Researcher: The starting design is a 115-residue nanobody against a glutamate–cysteine ligase sequence from Eubacteriales.

Target: MIEYENYGKLESLAELENAIEMGLDIEFLLYDTRYNISWRDNKPFICECPEGVAKFFDTSELLLQRYEVGDNPLKSLWGDMKILSM

Starting nanobody: QVQLVESGGALVQPGGSLRLSCAASGFTVINYYMRWYRQAPGKEREWVAGMAKYNGRTSYEDSVKGRFTISRDDARNTVYLQMNSLKPEDTAVYYCNVLYAGSYWGQGTQVTVSS

Modelled complex:
């Protein structure tokens, strides 16, 4: 038997941080905006898709702490992320 | 059609070992991030382990690190979870999951760790 959903969900902040650290190419929706988290030149980045400019951070932890959506750091919003690809 | 079938769950004594299997069809597992989750009675489902596509890098939830190992057999299109040093706290239904044009789950396999 198969359960199907239009998007994936994360079950913890730890799952998110580990997914980034594994080097996954994560595409998600957050409040109807599409984002991509990935790596370039050994640095994690996040951008709004399709036309956003990539913002780079020294570590995945800093990305999660310092990238804000609205006035909230991404680390506090992990539960609202709708995962499209990873 | 996409299908995930977990197997290998059993009743086992504390300190024992089990190997769970997730046989996949309708997609090729090496091309996707494969995950194991578990759900204990009365608890929310929790992530256990993941394996990245292609390079096969792995990650684990802290409470299973060093005891559980995720692996895959590309020829059999199957993902495994080797569980060693099992504890009563590991009692749960174990599910595998893939994100492939949507999120797909298997039926789950029951693991019970009890004296």
């Amino acid at each position: 038997m198969i359960e199907y959903e239009n998007y994936g969900k994360l079950e913890s902040l730890a799952e998110l941080e580990n997914a980034i650290e594994m080097g996954l190419d994560i595409e998600f929706l957050l409040y109807d905006t599409r984002y991509n988290i990935s790596w370039r030149d050994n640095k994690p980045f996040i951008c709004e898709c399709p036309e956003g400019v990539a913002k780079f951070f020294d570590t995945s932890e800093l990305l999660l702490q310092r990238y804000e959506v609205g006035d909230n750091p991404l680390k506090s919003l992990w539960g609202d992320m709708k995962i499209l690809s990873m | 059609q996409v299908q995930l079938v977990e197997s290998g769950g059993a009743l086992v004594q504390p300190g024992g070992s089990l190997r769970l299997s997730c046989a996949a069809s309708g997609f090729t597992v090496i091309n996707y991030y494969m995950r194991w989750y578990r759900q204990a009675p009365g608890k929310e489902r929790e992530w256990v382990a993941g394996m990245a596509k292609y390079n096969g890098r792995t990650s684990y939830e802290d409470s299973v690190k060093g005891r559980f190992t995720i692996s895959r057999d590309d020829a059999r299109n199957t993902v495994y979870l080797q569980m060693n040093s099992l504890k009563p706290e590991d009692t749960a239904v174990y599910y595998c999951n893939v994100l492939y044009a949507g999120s797909y789950w298997g039926q789950g396999t029951q693991v019970t760790v009890s004296s």

Numbering runs sequentially along each chain, with no antibody scheme. How does it sit?

Modeller: All structures and binding effects here are predictions, not experimental findings. CDR3 and framework Trp105 lie along the target's N-terminal loop, making backbone hydrogen bonds. Framework Arg35 and Arg45 form salt bridges with target Glu15 and Glu11. Tyr33 in CDR1 rests on target Met22, Leu24 and Met86, while CDR2 meets the target helix around Asn18 and Met22.

Researcher: Compared with this parent, does Tyr33 to Trp improve binding?

Modeller: No, predicted binding declines sharply. The mutant has no reliable pose, so its contacts are unknown. Tyrosine's ring lies against three hydrophobic target side chains, and the larger indole may not fit there.

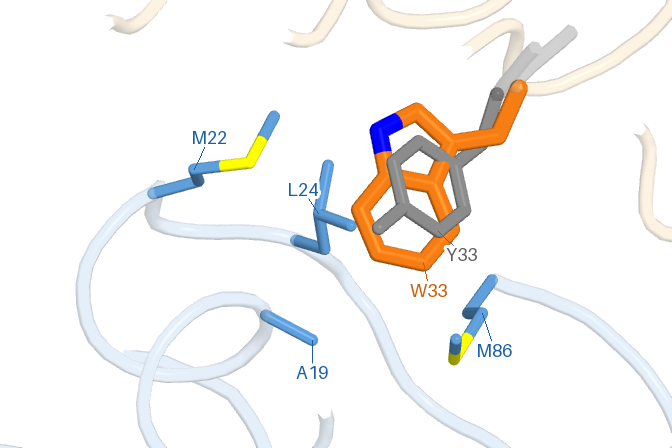
Tyr33 to Trp near target Ala19, Met22, Leu24 and Met86, with the old side chain gray, the new one orange and target residues blue. Dashes in these pictures mark polar contacts in a single prediction; a bond that most other predictions lack is treated as absent in the text.

Researcher: Before I order Gly102 to Phe in CDR3, does it hurt binding?

Modeller: Yes, predicted binding suffers. Glycine only grazes target Tyr4, Glu5 and Asn6, and phenylalanine settles against Asn6. A polar amide is probably a poor reward for accommodating such a bulky ring.

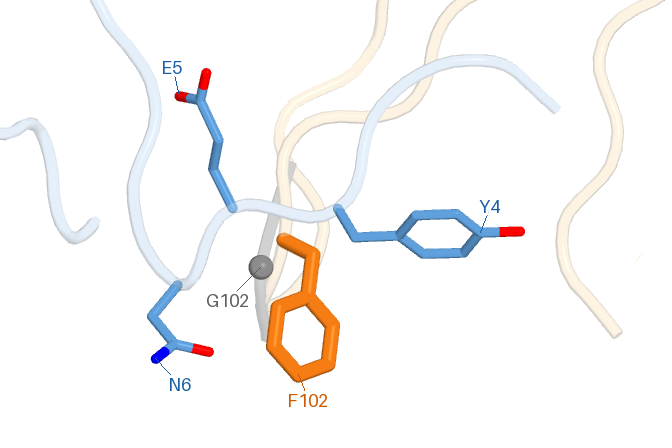
Gly102 to Phe beside target Tyr4, Glu5 and Asn6.

Researcher: Would you expect Leu99 to Thr with Ala101 to Val, both in CDR3, to loosen the hold?

Modeller: Yes, it is predicted to loosen, and the placement becomes uncertain. In the parent, Leu99 leans on target Ile83 and Ser85, and Ala101's backbone hydrogen-bonds to target Tyr4. Threonine may offer too little hydrophobic reach, or branched valine may strain the loop; the two can't be separated.

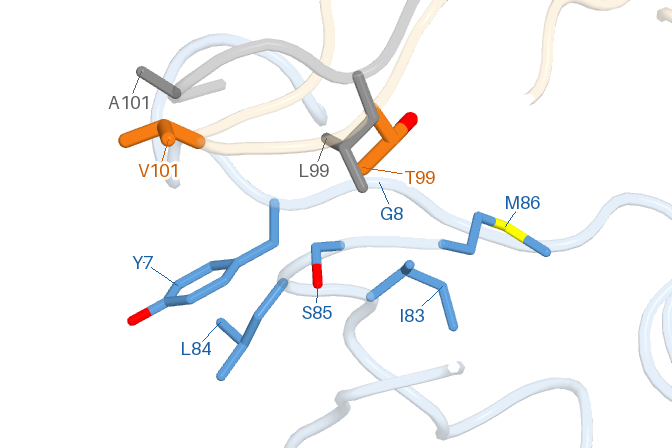
Leu99 to Thr and Ala101 to Val near target Tyr7, Gly8, Ile83 and Ser85.

Researcher: Should I prioritize Tyr33 to Ser with Ser59 to Tyr in CDR2?

Modeller: No, predicted binding falls steeply, with no convincing complex. Serine at 33 gives up the ring covering the hydrophobic patch, while tyrosine at 59 adds bulk where serine touches target Asn18 and Met22. Either could be responsible.

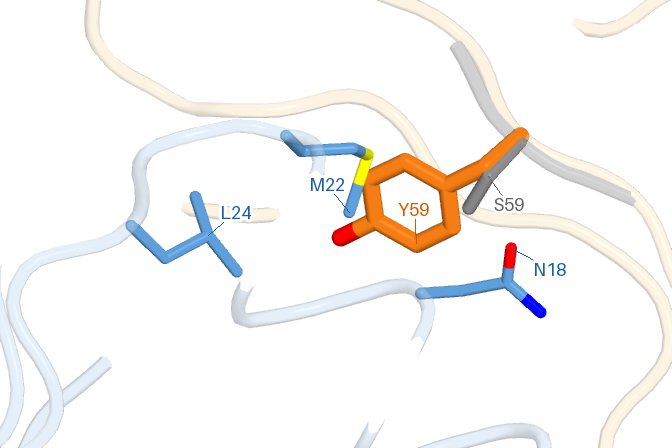
Ser59 to Tyr, overlaid on the parent's pose, near target Asn18, Met22 and Leu24.

Researcher: Does Tyr33 to Ile with Leu99 to Val make it bind better?

Modeller: No, it is expected to bind far worse, and no dependable pose emerges. Both replacements are hydrophobic but shorter and branched near the backbone, so they may fall short of target Met22 and Ile83, respectively. Neither is tested alone.

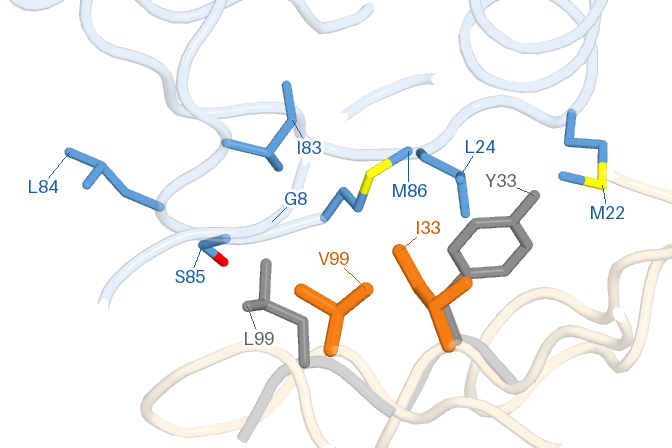
Tyr33 to Ile and Leu99 to Val, overlaid on the parent's pose, near target Met22, Leu24, Ile83 and Met86.

Researcher: Does Ser59 to Arg with Tyr104 to Trp in CDR3 strengthen or weaken the complex?

Modeller: It strengthens the modelled complex, and this mutant becomes the parent. Arginine keeps serine's contacts with target Asn18 and Met22, adds a hydrogen bond to Asn18 and reaches Glu21, whose negative charge should suit it. Tryptophan covers target Ile2 and Tyr4, as tyrosine does. Binder Arg57 loses its hydrogen bond to Met22's backbone. The new contacts are at 59, but the credit belongs to the pair.

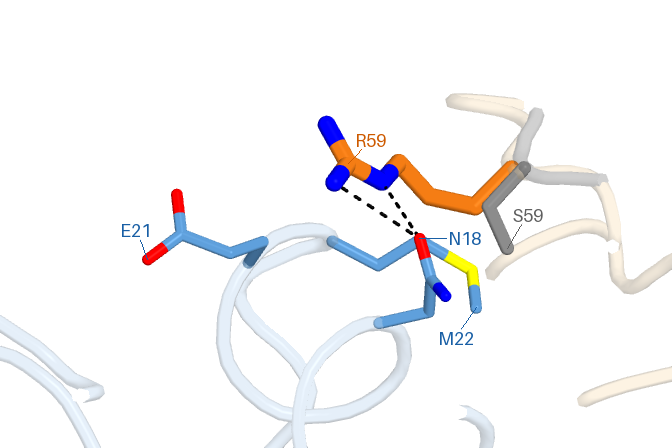
Ser59 to Arg beside target Asn18, Glu21 and Met22.

Researcher: Against the new parent, does Tyr100 to Phe in CDR3 improve binding?

Modeller: No, predicted binding is on a par, so Tyr100 stays. Neither ring makes lasting contact with the target. Elsewhere, binder Ala52 gains contact with target Met22, while binder Gln3, Trp104 and Gln107 lose contacts with the target's first two residues.

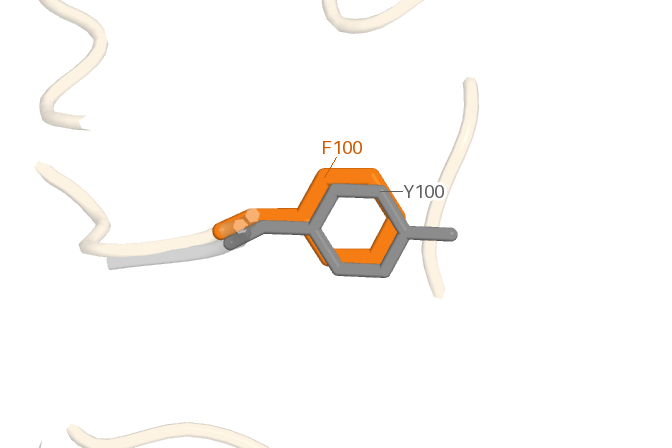
Tyr100 to Phe, with no target residue close enough to be drawn.

Researcher: Does Arg59 to Lys hurt binding?

Modeller: Yes, binding suffers in the prediction. Lysine keeps the charge and still lies against target Asn18, Glu21 and Met22, but the hydrogen bond to Asn18 disappears. That suggests arginine's broad guanidinium group supplies something charge alone cannot.

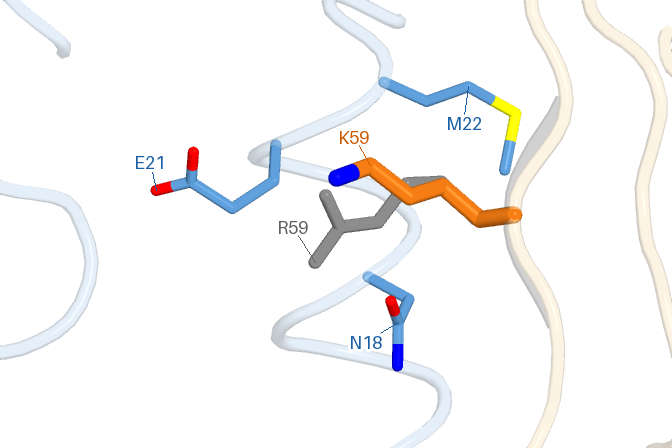
Arg59 to Lys beside target Asn18, Glu21 and Met22.

Researcher: Would you expect Tyr33 to Gln to loosen the hold?

Modeller: Yes, the predicted hold is much looser, and the binder can't be placed with confidence. A flexible, polar amide is probably a poor substitute for a flat ring on target Met22, Leu24 and Met86. Since tryptophan also fares badly, both size and chemistry seem to matter.

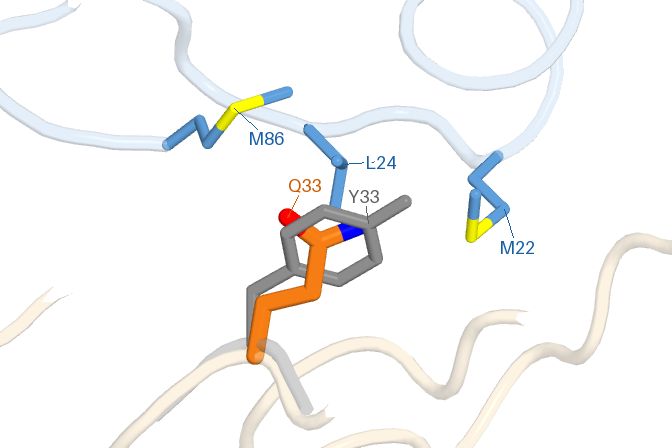
Tyr33 to Gln, overlaid on the parent's pose, near target Met22, Leu24 and Met86.

Researcher: Should I prioritize Gly50 to Lys in CDR2?

Modeller: No, computed binding drops a long way, leaving no trustworthy pose. Glycine just brushes target Met22, and there may be no room for a long, charged side chain between the binder and that helix.

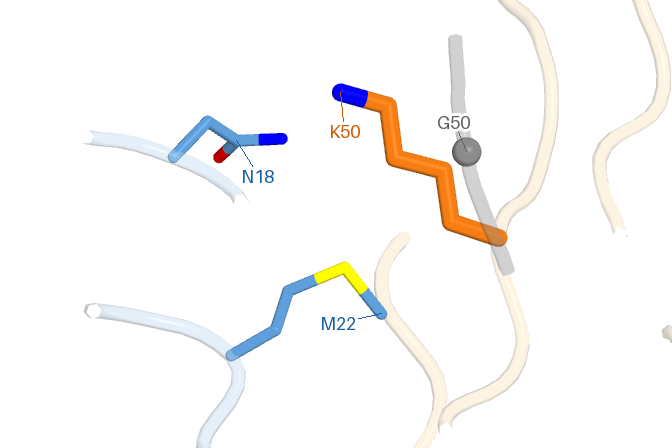
Gly50 to Lys near target Asn18 and Met22.

Researcher: Does Gly102 to Ser make it bind better?

Modeller: Yes, predicted binding goes up, and Ser102 joins the parent. Serine itself only skims target Glu5. Binder Ala52 gains target Met22, and Leu99 trades target Ser85 for Gly8. Binder Gln3 leaves target Ile2, and Ala101 loses its hydrogen bond to target Tyr4. These contacts don't clearly explain the gain; serine may restrain the loop without phenylalanine's bulk.

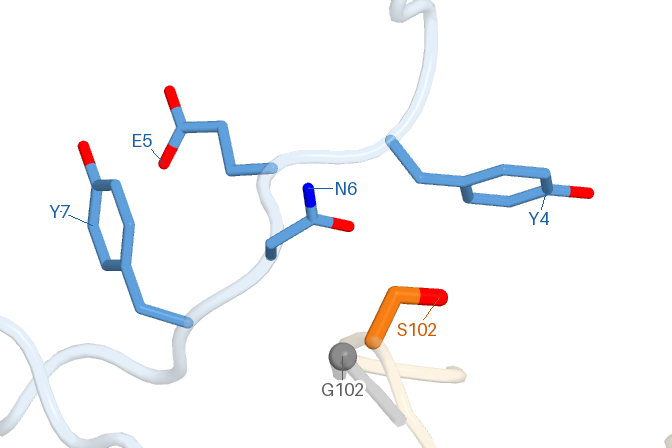
Gly102 to Ser near target Tyr4, Glu5, Asn6 and Tyr7.

Researcher: With Ser102 in place, does Tyr100 to Phe strengthen or weaken the complex?

Modeller: It strengthens the predicted complex and is carried forward. The pose shifts: where tyrosine has no stable contact, phenylalanine rests on target Tyr4 and forms a backbone-to-backbone hydrogen bond with Glu5. Binder Gln1 and Val2 meet target Met1 and Ile2, and binder Tyr33 gains a hydrogen bond to target Glu15. Losing the hydroxyl may make the ring easier to bury. The same mutation is neutral alongside Gly102, so its benefit appears to depend on Ser102.

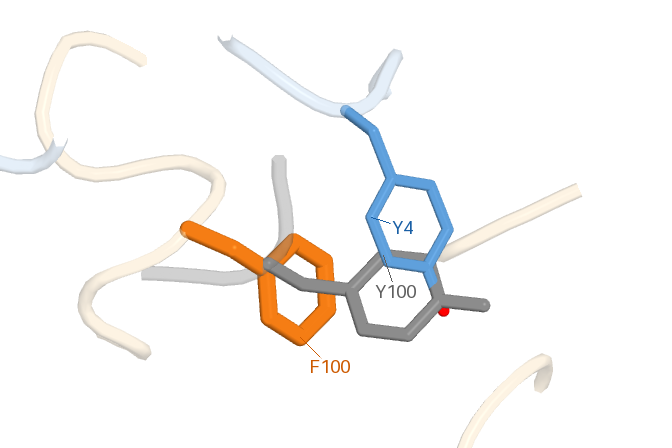
Tyr100 to Phe beside target Tyr4, with the old binder overlaid on the new pose.

Researcher: Against that parent, does Lys53 to Arg in CDR2 with Ser103 to Asp in CDR3 improve binding?

Modeller: No, predicted binding declines greatly. Lysine is only just in touch with target Met86, and arginine finds no steady partner. Ser103 hydrogen-bonds to target Glu5 through backbone and side chain, whereas aspartate moves to target Gly8 and the backbone of Lys9. The pose shifts, and binder Ala101 pairs with target Tyr7's backbone, but the new contacts of binder Gln1, Val2 and Tyr33 vanish. Repulsion between aspartate and Glu5 is plausible, though this pair doesn't isolate it.

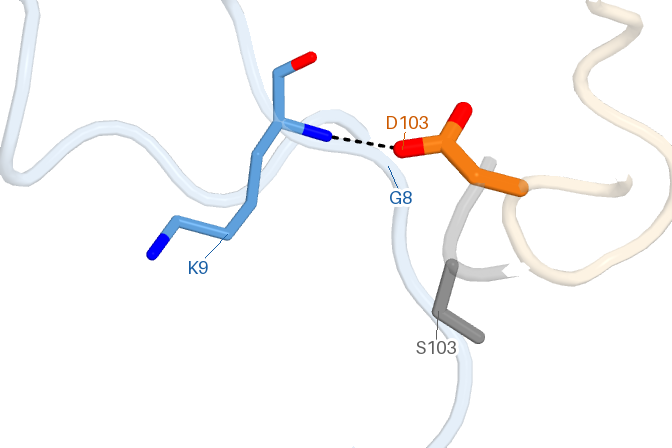
Ser103 to Asp near target Gly8 and Lys9, with the old binder overlaid on the new pose.

Researcher: Does Lys53 to Val with Ser102 to Asp hurt binding?

Modeller: Yes, expected binding suffers badly, and the pose is unresolved. In the current parent, Ser102 hydrogen-bonds to target Glu5 and the backbone of Lys9, and nestles against Gly8 and Lys9. Aspartate would replace a hydroxyl donor with a negative charge beside Glu5. Position 53 makes little contact, but valine may still contribute to the loss.

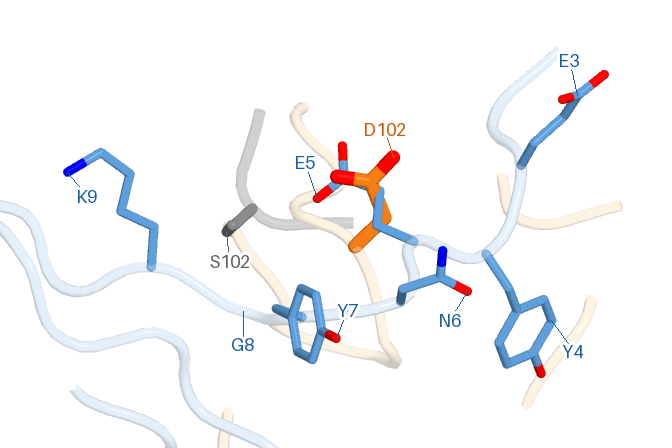
Ser102 to Asp, overlaid on the parent's pose, near target Glu5, Gly8 and Lys9.

Researcher: Would you expect Gly50 to Glu to loosen the hold?

Modeller: Yes, it is predicted to loosen markedly, with no credible docking. As both charges fare badly in place of glycine, the likeliest problem is crowding or burying a charge near target Met22.

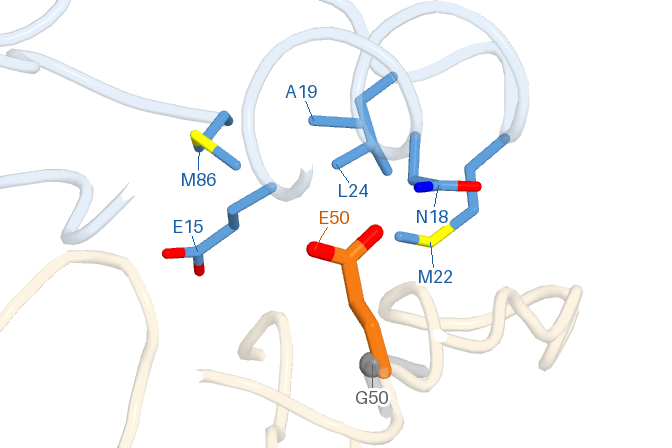
Gly50 to Glu, overlaid on the parent's pose, near target Glu15, Asn18, Ala19 and Met22.

Researcher: Should I prioritize Arg59 to Tyr with Ser102 to Lys?

Modeller: No, modelled binding falls heavily, and no clear arrangement emerges. The pair removes both the guanidinium beside target Asn18 and the hydroxyl beside target Glu5. Lysine could complement Glu5's charge but may be too long for serine's niche. Neither mutation can be blamed alone.

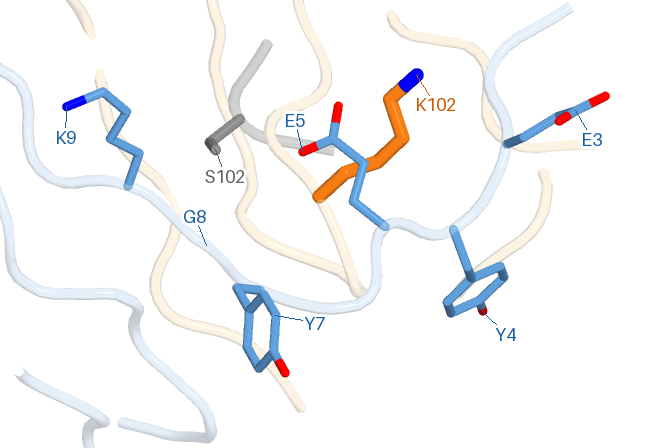
Ser102 to Lys, overlaid on the parent's pose, near target Glu5, Tyr7, Gly8 and Lys9.

Researcher: Does Gly26 to Tyr in CDR1 make it bind better?

Modeller: No, it is predicted to bind worse. Glycine sits at the edge of contact with target Tyr4, and tyrosine gains no consistent partner. Binder Val2 and Trp104 both lose target Ile2, so the ring may disturb the packing around the target's N-terminus.

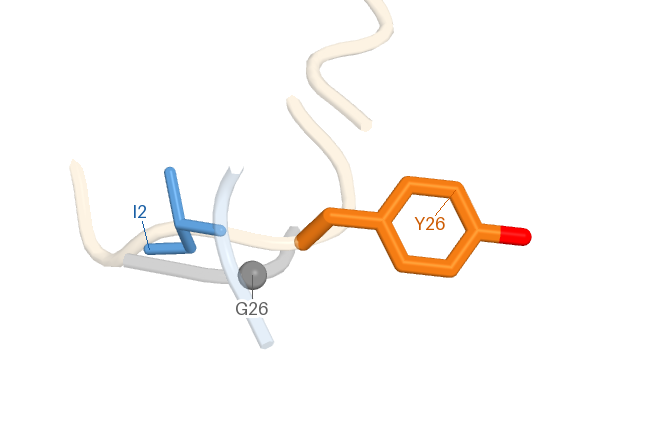
Gly26 to Tyr near target Ile2.

Researcher: Which design comes out best overall?

Modeller: The one carrying Ser59 to Arg, Tyr100 to Phe, Gly102 to Ser and Tyr104 to Trp. It is predicted to bind far better than the start, though its interface is only moderately certain.

Final nanobody: QVQLVESGGALVQPGGSLRLSCAASGFTVINYYMRWYRQAPGKEREWVAGMAKYNGRTRYEDSVKGRFTISRDDARNTVYLQMNSLKPEDTAVYYCNVLFASSWWGQGTQVTVSS

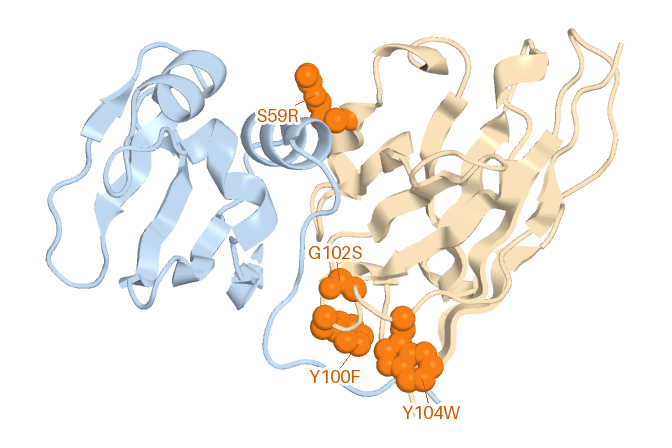
The whole final complex, with the target pale blue, the binder pale orange and side chains that differ from the start as orange spheres.

Researcher: What does this target want from a binder?

Modeller: On the helix side, the predictions favor tyrosine at 33, covering target Met22, Leu24 and Met86 and hydrogen-bonding to Glu15. They favor arginine at 59 against target Asn18 and Glu21, and glycine at 50. Binder Arg35, Tyr37 and Trp47 also engage target Glu15, though no mutant tests them.

Along the target's N-terminal loop, they favor phenylalanine at 100 against Tyr4, together with serine at 102. That serine and Ser103 provide small, neutral hydrogen-bonding partners for target Glu5. An aromatic at 104 covers target Ile2, and Leu99 reaches target Ile83 and Met86.

They disfavor replacing Tyr33, putting lysine at 59, adding a charged side chain at 50, and placing bulky rings at 26 or 102. Charges at 102 or 103 and shorter residues at 99 also look risky, although that evidence comes only from paired mutations.